# Designing a minibinder for an Anaeromyxobacter response regulator

The target is a response regulator transcription factor from an unclassified Anaeromyxobacter, possibly a single domain of it.

Target sequence: MSLNVLLVEPDTALADEIRRAFGPAGLEVTSLPAGEQAVERCRQAQPDLILLAAELPDMSGFSVCNRLKRASQAVPLLLYTGDATDAAIEAHRATRTRADDYLRKPFEMAELLGRAAALLHGDGAPAARPAGTVPPAPPRPDGRRPSSATEGEAPPVLPRA

Starting binder: SEEEREEEERRRLVRLLRRAFREFIQNGKGSRRWRRLMREWMREVLEEDPELLREFRREEEED

Computed backbone of the complex, before any changes:
Amino acid sequence: MSLNVLLVEPDTALADEIRRAFGPAGLEVTSLPAGEQAVERCRQAQPDLILLAAELPDMSGFSVCNRLKRASQAVPLLLYTGDATDAAIEAHRATRTRADDYLRKPFEMAELLGRAAALLHGDGAPAARPAGTVPPAPPRPDGRRPSSATEGEAPPVLPRA
Amino acid sequence: SEEEREEEERRRLVRLLRRAFREFIQNGKGSRRWRRLMREWMREVLEEDPELLREFRREEEED
Repeated sequence: MSLNVLLVEPDTALADEIRRAFGPAGLEVTSLPAGEQAVERCRQAQPDLILLAAELPDMSGFSVCNRLKRASQAVPLLLYTGDATDAAIEAHRATRTRADDYLRKPFEMAELLGRAAALLHGDGAPAARPAGTVPPAPPRPDGRRPSSATEGEAPPVLPRA
Repeated sequence: SEEEREEEERRRLVRLLRRAFREFIQNGKGSRRWRRLMREWMREVLEEDPELLREFRREEEED
């Protein structure tokens, strides 16, 4: 029995790439190009995981995430973005309808798949990863930052005791 | 206390939203449609949380 992944991504080439990478891992990907369709699909049948692009034609993926999380907190959701700023990501992460993980473009398929696997294991499960790799910083991947990304300086992890 | 933590988290979210609004005005990436949709999302956050909106307005008055 394969697990079902709902992918909300308007770029068909990227969607096909994700499907090809996920299939051998037993992850069956259904893709939709827009946020409104994703909200309706999840009402009809909950997937095991949601992969959600922030850049959608009809609404922000941040808004889609809010709607999906208000309807159900049970389905893990990874939100990825190429255009959102660190401040927007951190702000979304601070809301009660935050995604379970965030990833910046560009990413390798192995990284996306590893994060998806970790979410399907309920957090803290070790994803298959190369030895010696430090875990990615959840809200801010450092190695792909345009120079403007350092403005603001707020740490990505926040709530203190 | 939990109340102090919640208040601090709200103030942090307000600062993050203010920075995000400024960045979209000054240096937003992506298409004009994408930037509009992101600003609308940020407004939704404020409009759905009266305590957050009140804090957002109060910090605007403080500089």

All structures and binding effects described here are computed, not measured.

## 1. W34V + W41Q

Both tryptophans sit on the binder's second helix. W34 rests against target A54, E55, D83 and A84, and W41 against target F62, S63, A91 and H92.

Once W34V + W41Q is made, the predicted interaction is severely undermined. The binder has no reliable placement. Valine and glutamine probably cannot cover what the broad rings did, though their separate costs are unknown.

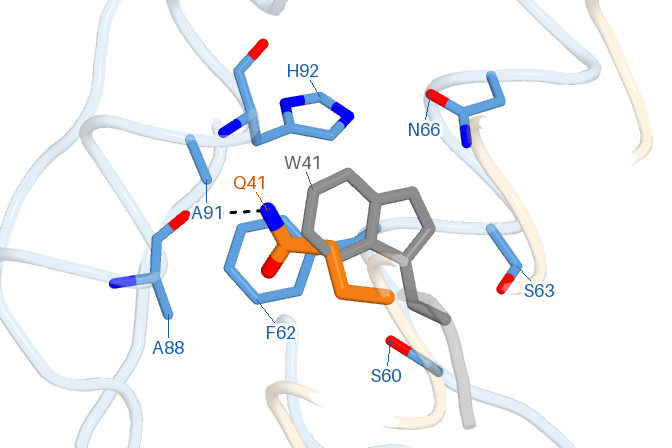
W41Q near target F62, S63, A91 and H92, with the old side chain gray, the new one orange and target residues blue. Dashes in these pictures mark polar contacts in a single prediction; some don't hold up in repeat predictions, and the text doesn't count them.

## 2. L37G + D63Q

L37, on the binder's second helix, lies against target D58, M59 and S60. The binder's last residue, D63, makes no lasting contact.

L37G + D63Q is predicted to make it bind better, and this design becomes the running best. G37 just grazes target S60 and S63, and binder Q63 stays free. Removing leucine may relieve crowding against a partly polar surface, but neither mutation is tested alone.

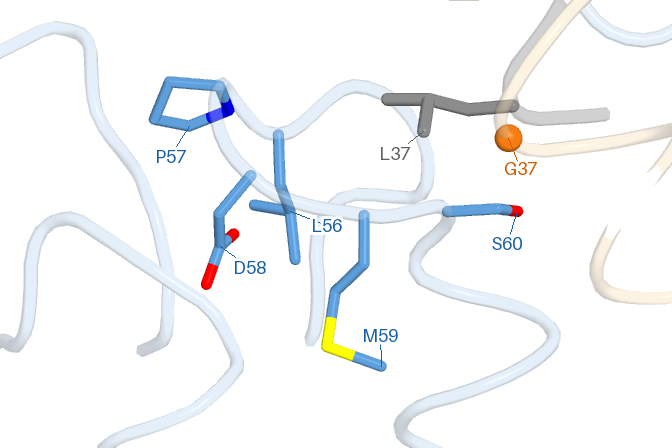
L37G beside target D58, M59 and S60.

## 3. E23W

E23, on the binder's first helix, leans on target T85 and hydrogen-bonds to it.

The prediction flags E23W as a large possible affinity loss, with no dependable binding arrangement. Tryptophan is bulky and cannot accept a hydrogen bond as a carboxylate does, which may explain the loss. E23 stays.

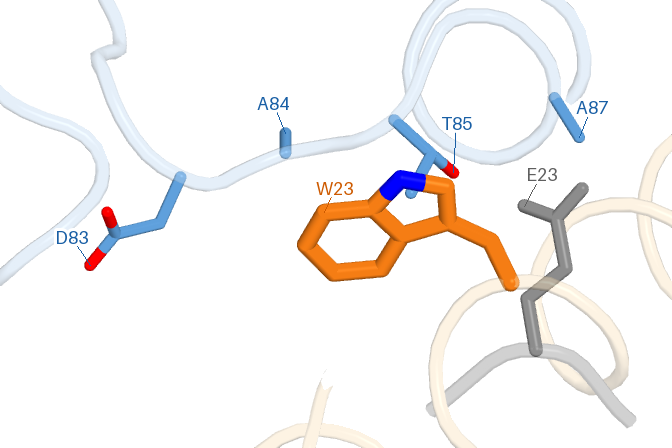
E23W laid onto the earlier pose, near target A84, T85 and A87.

## 4. F24W

The neighboring binder residue, F24, has no persistent contact with the target.

F24W leaves the modelled hold looser than in the running best and is dropped. W24 does reach target A88, so an added contact is no guarantee of improvement. Perhaps the larger ring disturbs the binder's own packing.

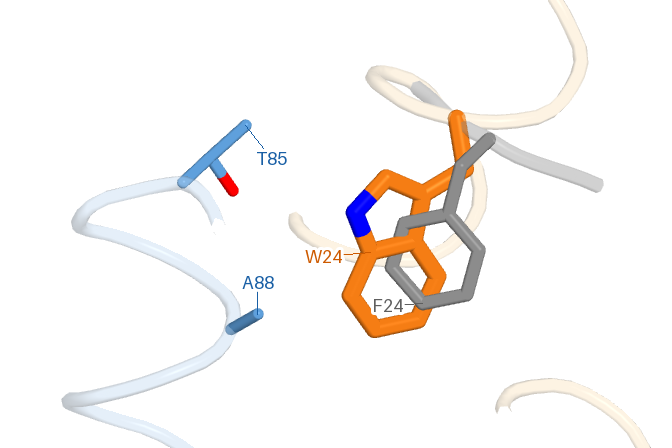
F24W beside target T85 and A88.

## 5. L17I + A20I + E44S

On the binder's first helix, L17 brushes target A91, and A20 sits against target A87 and A88. On the second, E44 hydrogen-bonds to target S63 and forms a salt bridge with target R67.

Once these mutations are made, the computed interaction is badly weakened, and no placement is trustworthy. Serine gives up glutamate's charge and reach, while the isoleucines may fit poorly. Any of them could be responsible.

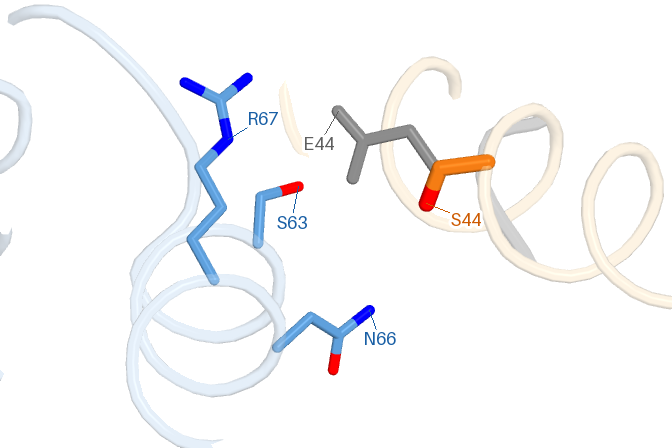
E44S laid onto the earlier pose, near target S63, N66 and R67.

## 6. M38N

M38, on the binder's second helix, nestles against target F62.

M38N is predicted to make it bind far worse. N38 only skims target S60 and F62. A short, polar amide is probably a poor substitute for methionine's flexible, nonpolar chain beside an aromatic ring.

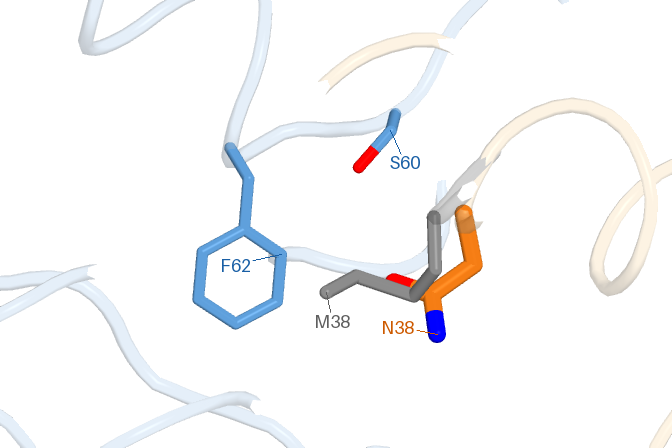
M38N near target S60 and F62, with the old binder laid onto the new pose.

## 7. L13K

In the running best, L13 on the binder's first helix meets target A94 and T95.

The flag on L13K is a steep predicted loss of affinity. The model finds no convincing way to dock the binder. Lysine likely puts a charge where a methyl-bearing surface suits a nonpolar partner.

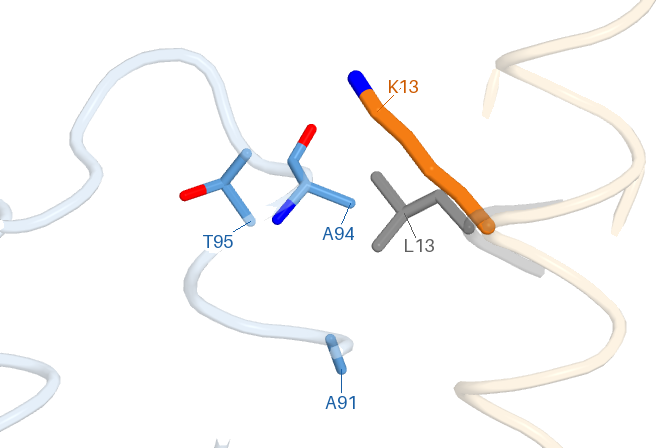
L13K laid onto the earlier pose, near target A91, A94 and T95.

## 8. F24K

This design returns to binder F24, which makes no regular contact with the target.

F24K leaves the expected hold much looser, and the binder's position becomes uncertain. Direct contacts do not explain this. Since tryptophan also does worse here, phenylalanine's size and nonpolar character may both help support the binder's shape.

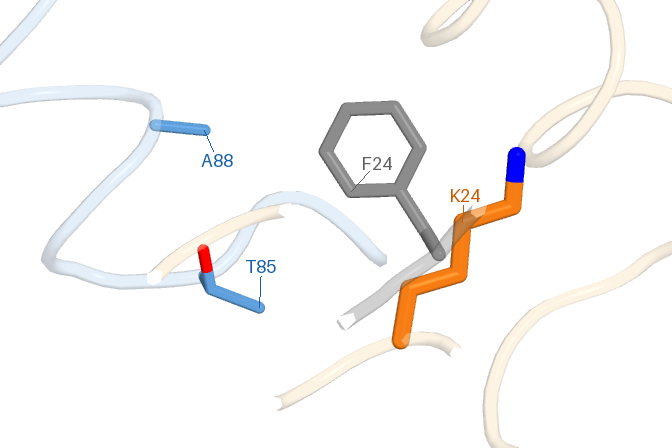
F24K near target T85 and A88.

## 9. M38F + W41F

Binder M38 and W41 both touch target F62, and W41 also reaches target S63, A91 and H92.

Once M38F + W41F is made, the predicted interaction is about as strong as in the running best, which stays unchanged. Binder F38 now meets target A88, while F41 keeps target F62 and H92.

Elsewhere, binder S31 gains a hydrogen bond to target D83, binder R36 gains one to the backbone of target P57, and binder R33 reaches target L56. Binder V45 and E48 lose their packing against target T95 and R70, respectively. These gains and losses may roughly cancel.

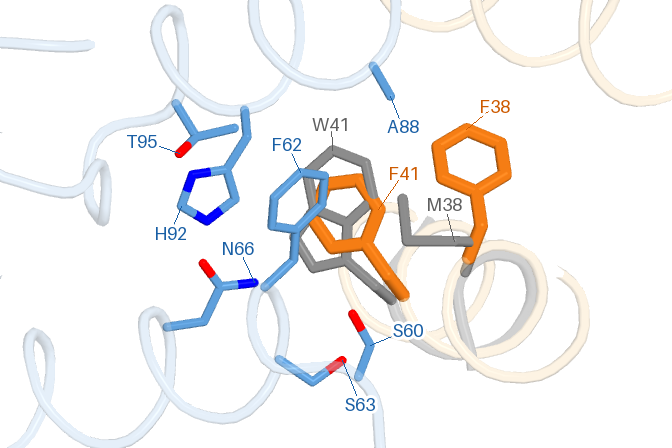
M38F + W41F near target F62, A88 and H92.

## 10. W41L + E44Q

Binder W41 covers the patch around target F62 and H92, while E44 pairs with target S63 and R67.

W41L + E44Q is predicted to make it bind much worse, with no credible placement. Leucine removes the aromatic ring that design 9 retained, and glutamine removes the charge facing the target's arginine. Either could matter.

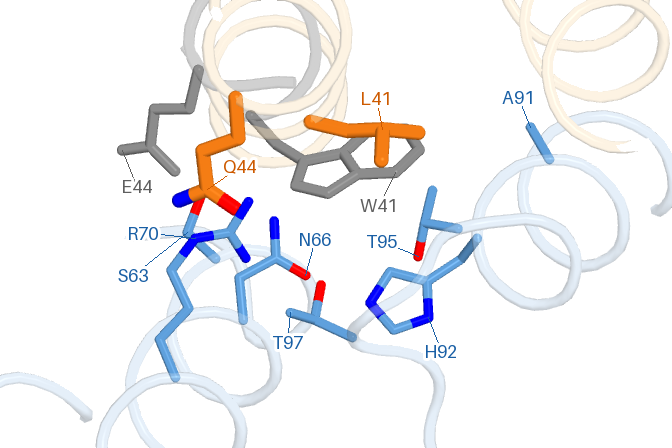
W41L + E44Q laid onto the earlier pose, near target S63, A91 and H92.

## 11. L13Q + L16F + R19K

Along the binder's first helix, L13 touches target A94 and T95, L16 touches target E90 and A91, and R19 touches target A87.

This combination is flagged for a major loss of predicted affinity, and its binding geometry is unresolved. A polar residue at 13 would fit the explanation offered for L13K, although crowding by F16 or the shorter reach of K19 could contribute.

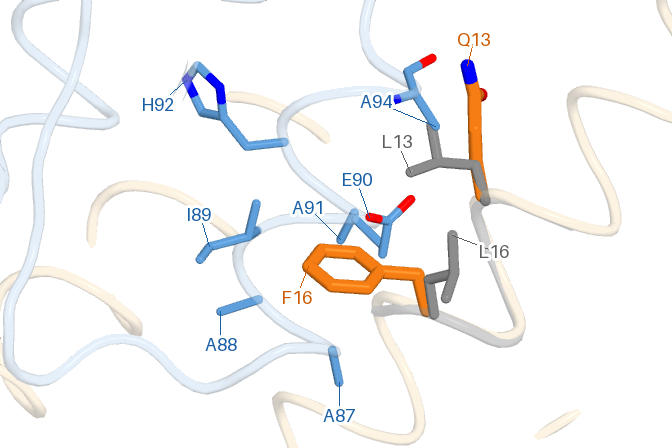
L13Q + L16F laid onto the earlier pose, near target E90, A91 and A94.

## 12. E48Q

E48, at the end of the binder's second helix, lies against target R70 and forms a salt bridge with it.

E48Q leaves the modelled hold tighter and joins L37G + D63Q in the running best. Q48 hydrogen-bonds to target R70. Binder F24 gains contact with target T85, while binder A20 loses target A87. A neutral partner evidently can serve this arginine, and the gain may come from a small shift in how the binder sits.

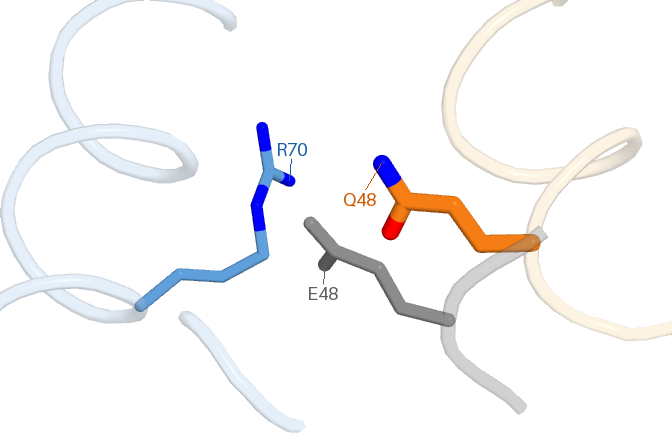
E48Q beside target R70.

## 13. E23F + E40S

Binder E23 hydrogen-bonds to target T85, while E40 on the second helix only brushes target S63.

Once E23F + E40S is made, the predicted interaction is greatly undermined, leaving no reliable arrangement. As in design 3, a ring replaces a hydrogen-bond acceptor. That makes E23F the likelier cause, though E40S is not tested separately.

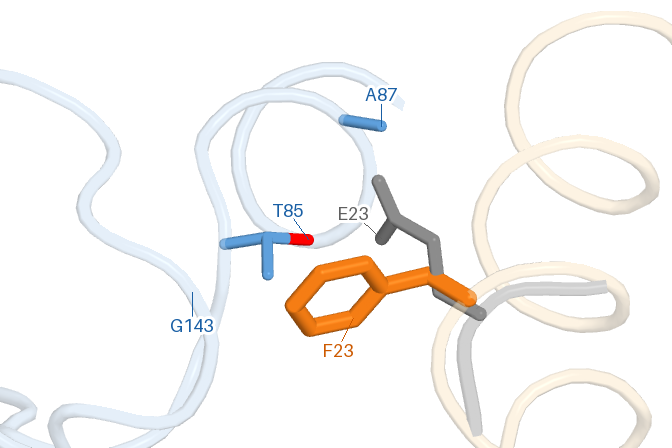
E23F laid onto the earlier pose, near target T85 and A87.

## 14. L13M + E23W + K29E

Binder L13 now contacts target A91, A94 and T95. Binder E23 and the loop residue K29 both lean on target T85, with E23 supplying a hydrogen bond.

These mutations are predicted to make it bind far worse, and the docking is uncertain. E23W was already damaging alone, so this design says little about methionine at 13 or charge reversal at 29.

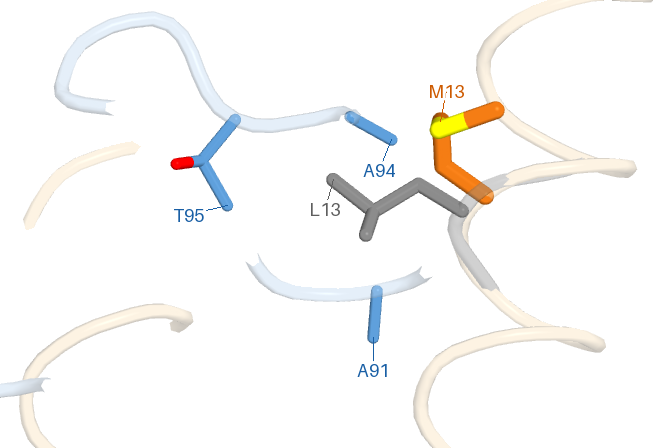
L13M laid onto the earlier pose, near target A91, A94 and T95.

## 15. R12Y + A20V + Q48E

On the binder's first helix, R12 grazes target E90 and A94, and A20 rests on target A88. Binder Q48 hydrogen-bonds to target R70.

The prediction flags a possible affinity gain, and this design becomes the running best. Y12 only skims target E90, V20 stays against target A88, and E48 restores the salt bridge to target R70. Binder L13 loses target A94 and T95.

Valine may fill the space beside the target's alanine more fully, but no mutation can be credited individually. In particular, this result does not show that undoing E48Q helps.

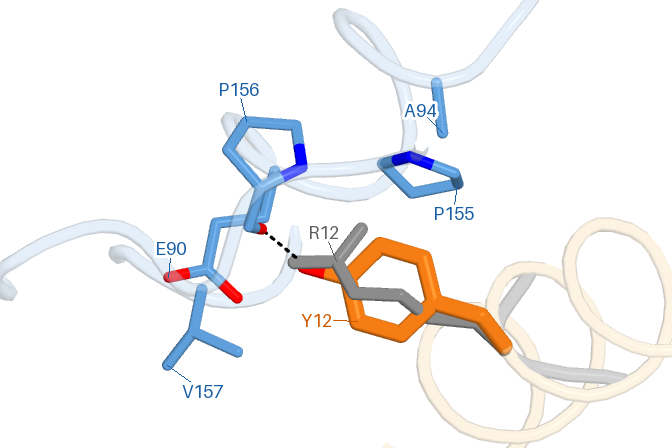
R12Y near target E90 and A94, with the old binder laid onto the new pose.

## 16. W34Y

Binder W34 spans the target loop residues A54, E55, D83 and A84.

W34Y leaves the predicted hold far looser than in the running best. Y34 keeps target E55, D83 and A84 but loses A54. Aromatic character alone seems insufficient, and tryptophan's larger double ring probably fills this site better.

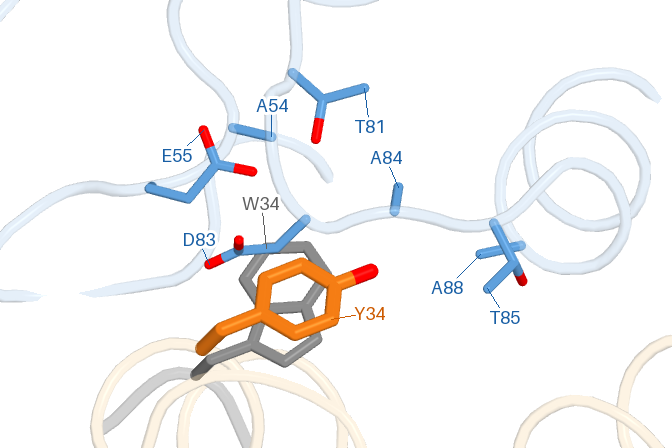
W34Y near target A54, E55, D83 and A84.

## The resulting binder

Design 15 is the overall best. It carries R12Y + A20V + L37G + D63Q, with position 48 back at glutamate. It is predicted to bind far better than the starting design, and its interface is modelled with confidence.

Final binder: SEEEREEEERRYLVRLLRRVFREFIQNGKGSRRWRRGMREWMREVLEEDPELLREFRREEEEQ

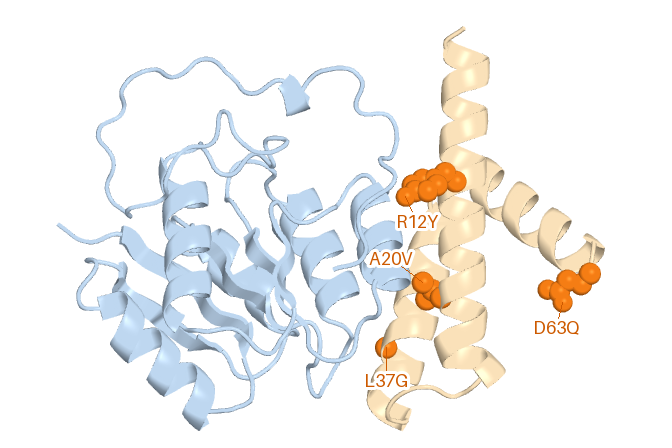
The final complex, with the target pale blue, the binder pale orange and side chains that differ from the start as orange spheres.

## What this target wants from a binder

On the binder's second helix, the predictions favor tryptophan at 34 against the target's loops, a sizable nonpolar residue at 38 and an aromatic ring at 41 over target F62 and H92. Phenylalanines at 38 and 41 are tolerated together. Glycine at 37 is favored, though only tested alongside D63Q.

On the first helix, they favor leucines at 13 and 16 and a compact nonpolar residue at 20, facing the target's alanine-rich helix. Phenylalanine is preferred at 24, even when it makes little direct contact.

For polar contacts, they favor binder E23 toward target T85 and binder E44 toward target S63 and R67, although E44 is only changed in combinations. Either glutamate or glutamine at binder position 48 can engage target R70.

The clearest things to avoid, according to the predictions, are lysine at binder positions 13 and 24, tryptophan at 23 and 24, tyrosine at 34 and asparagine at 38.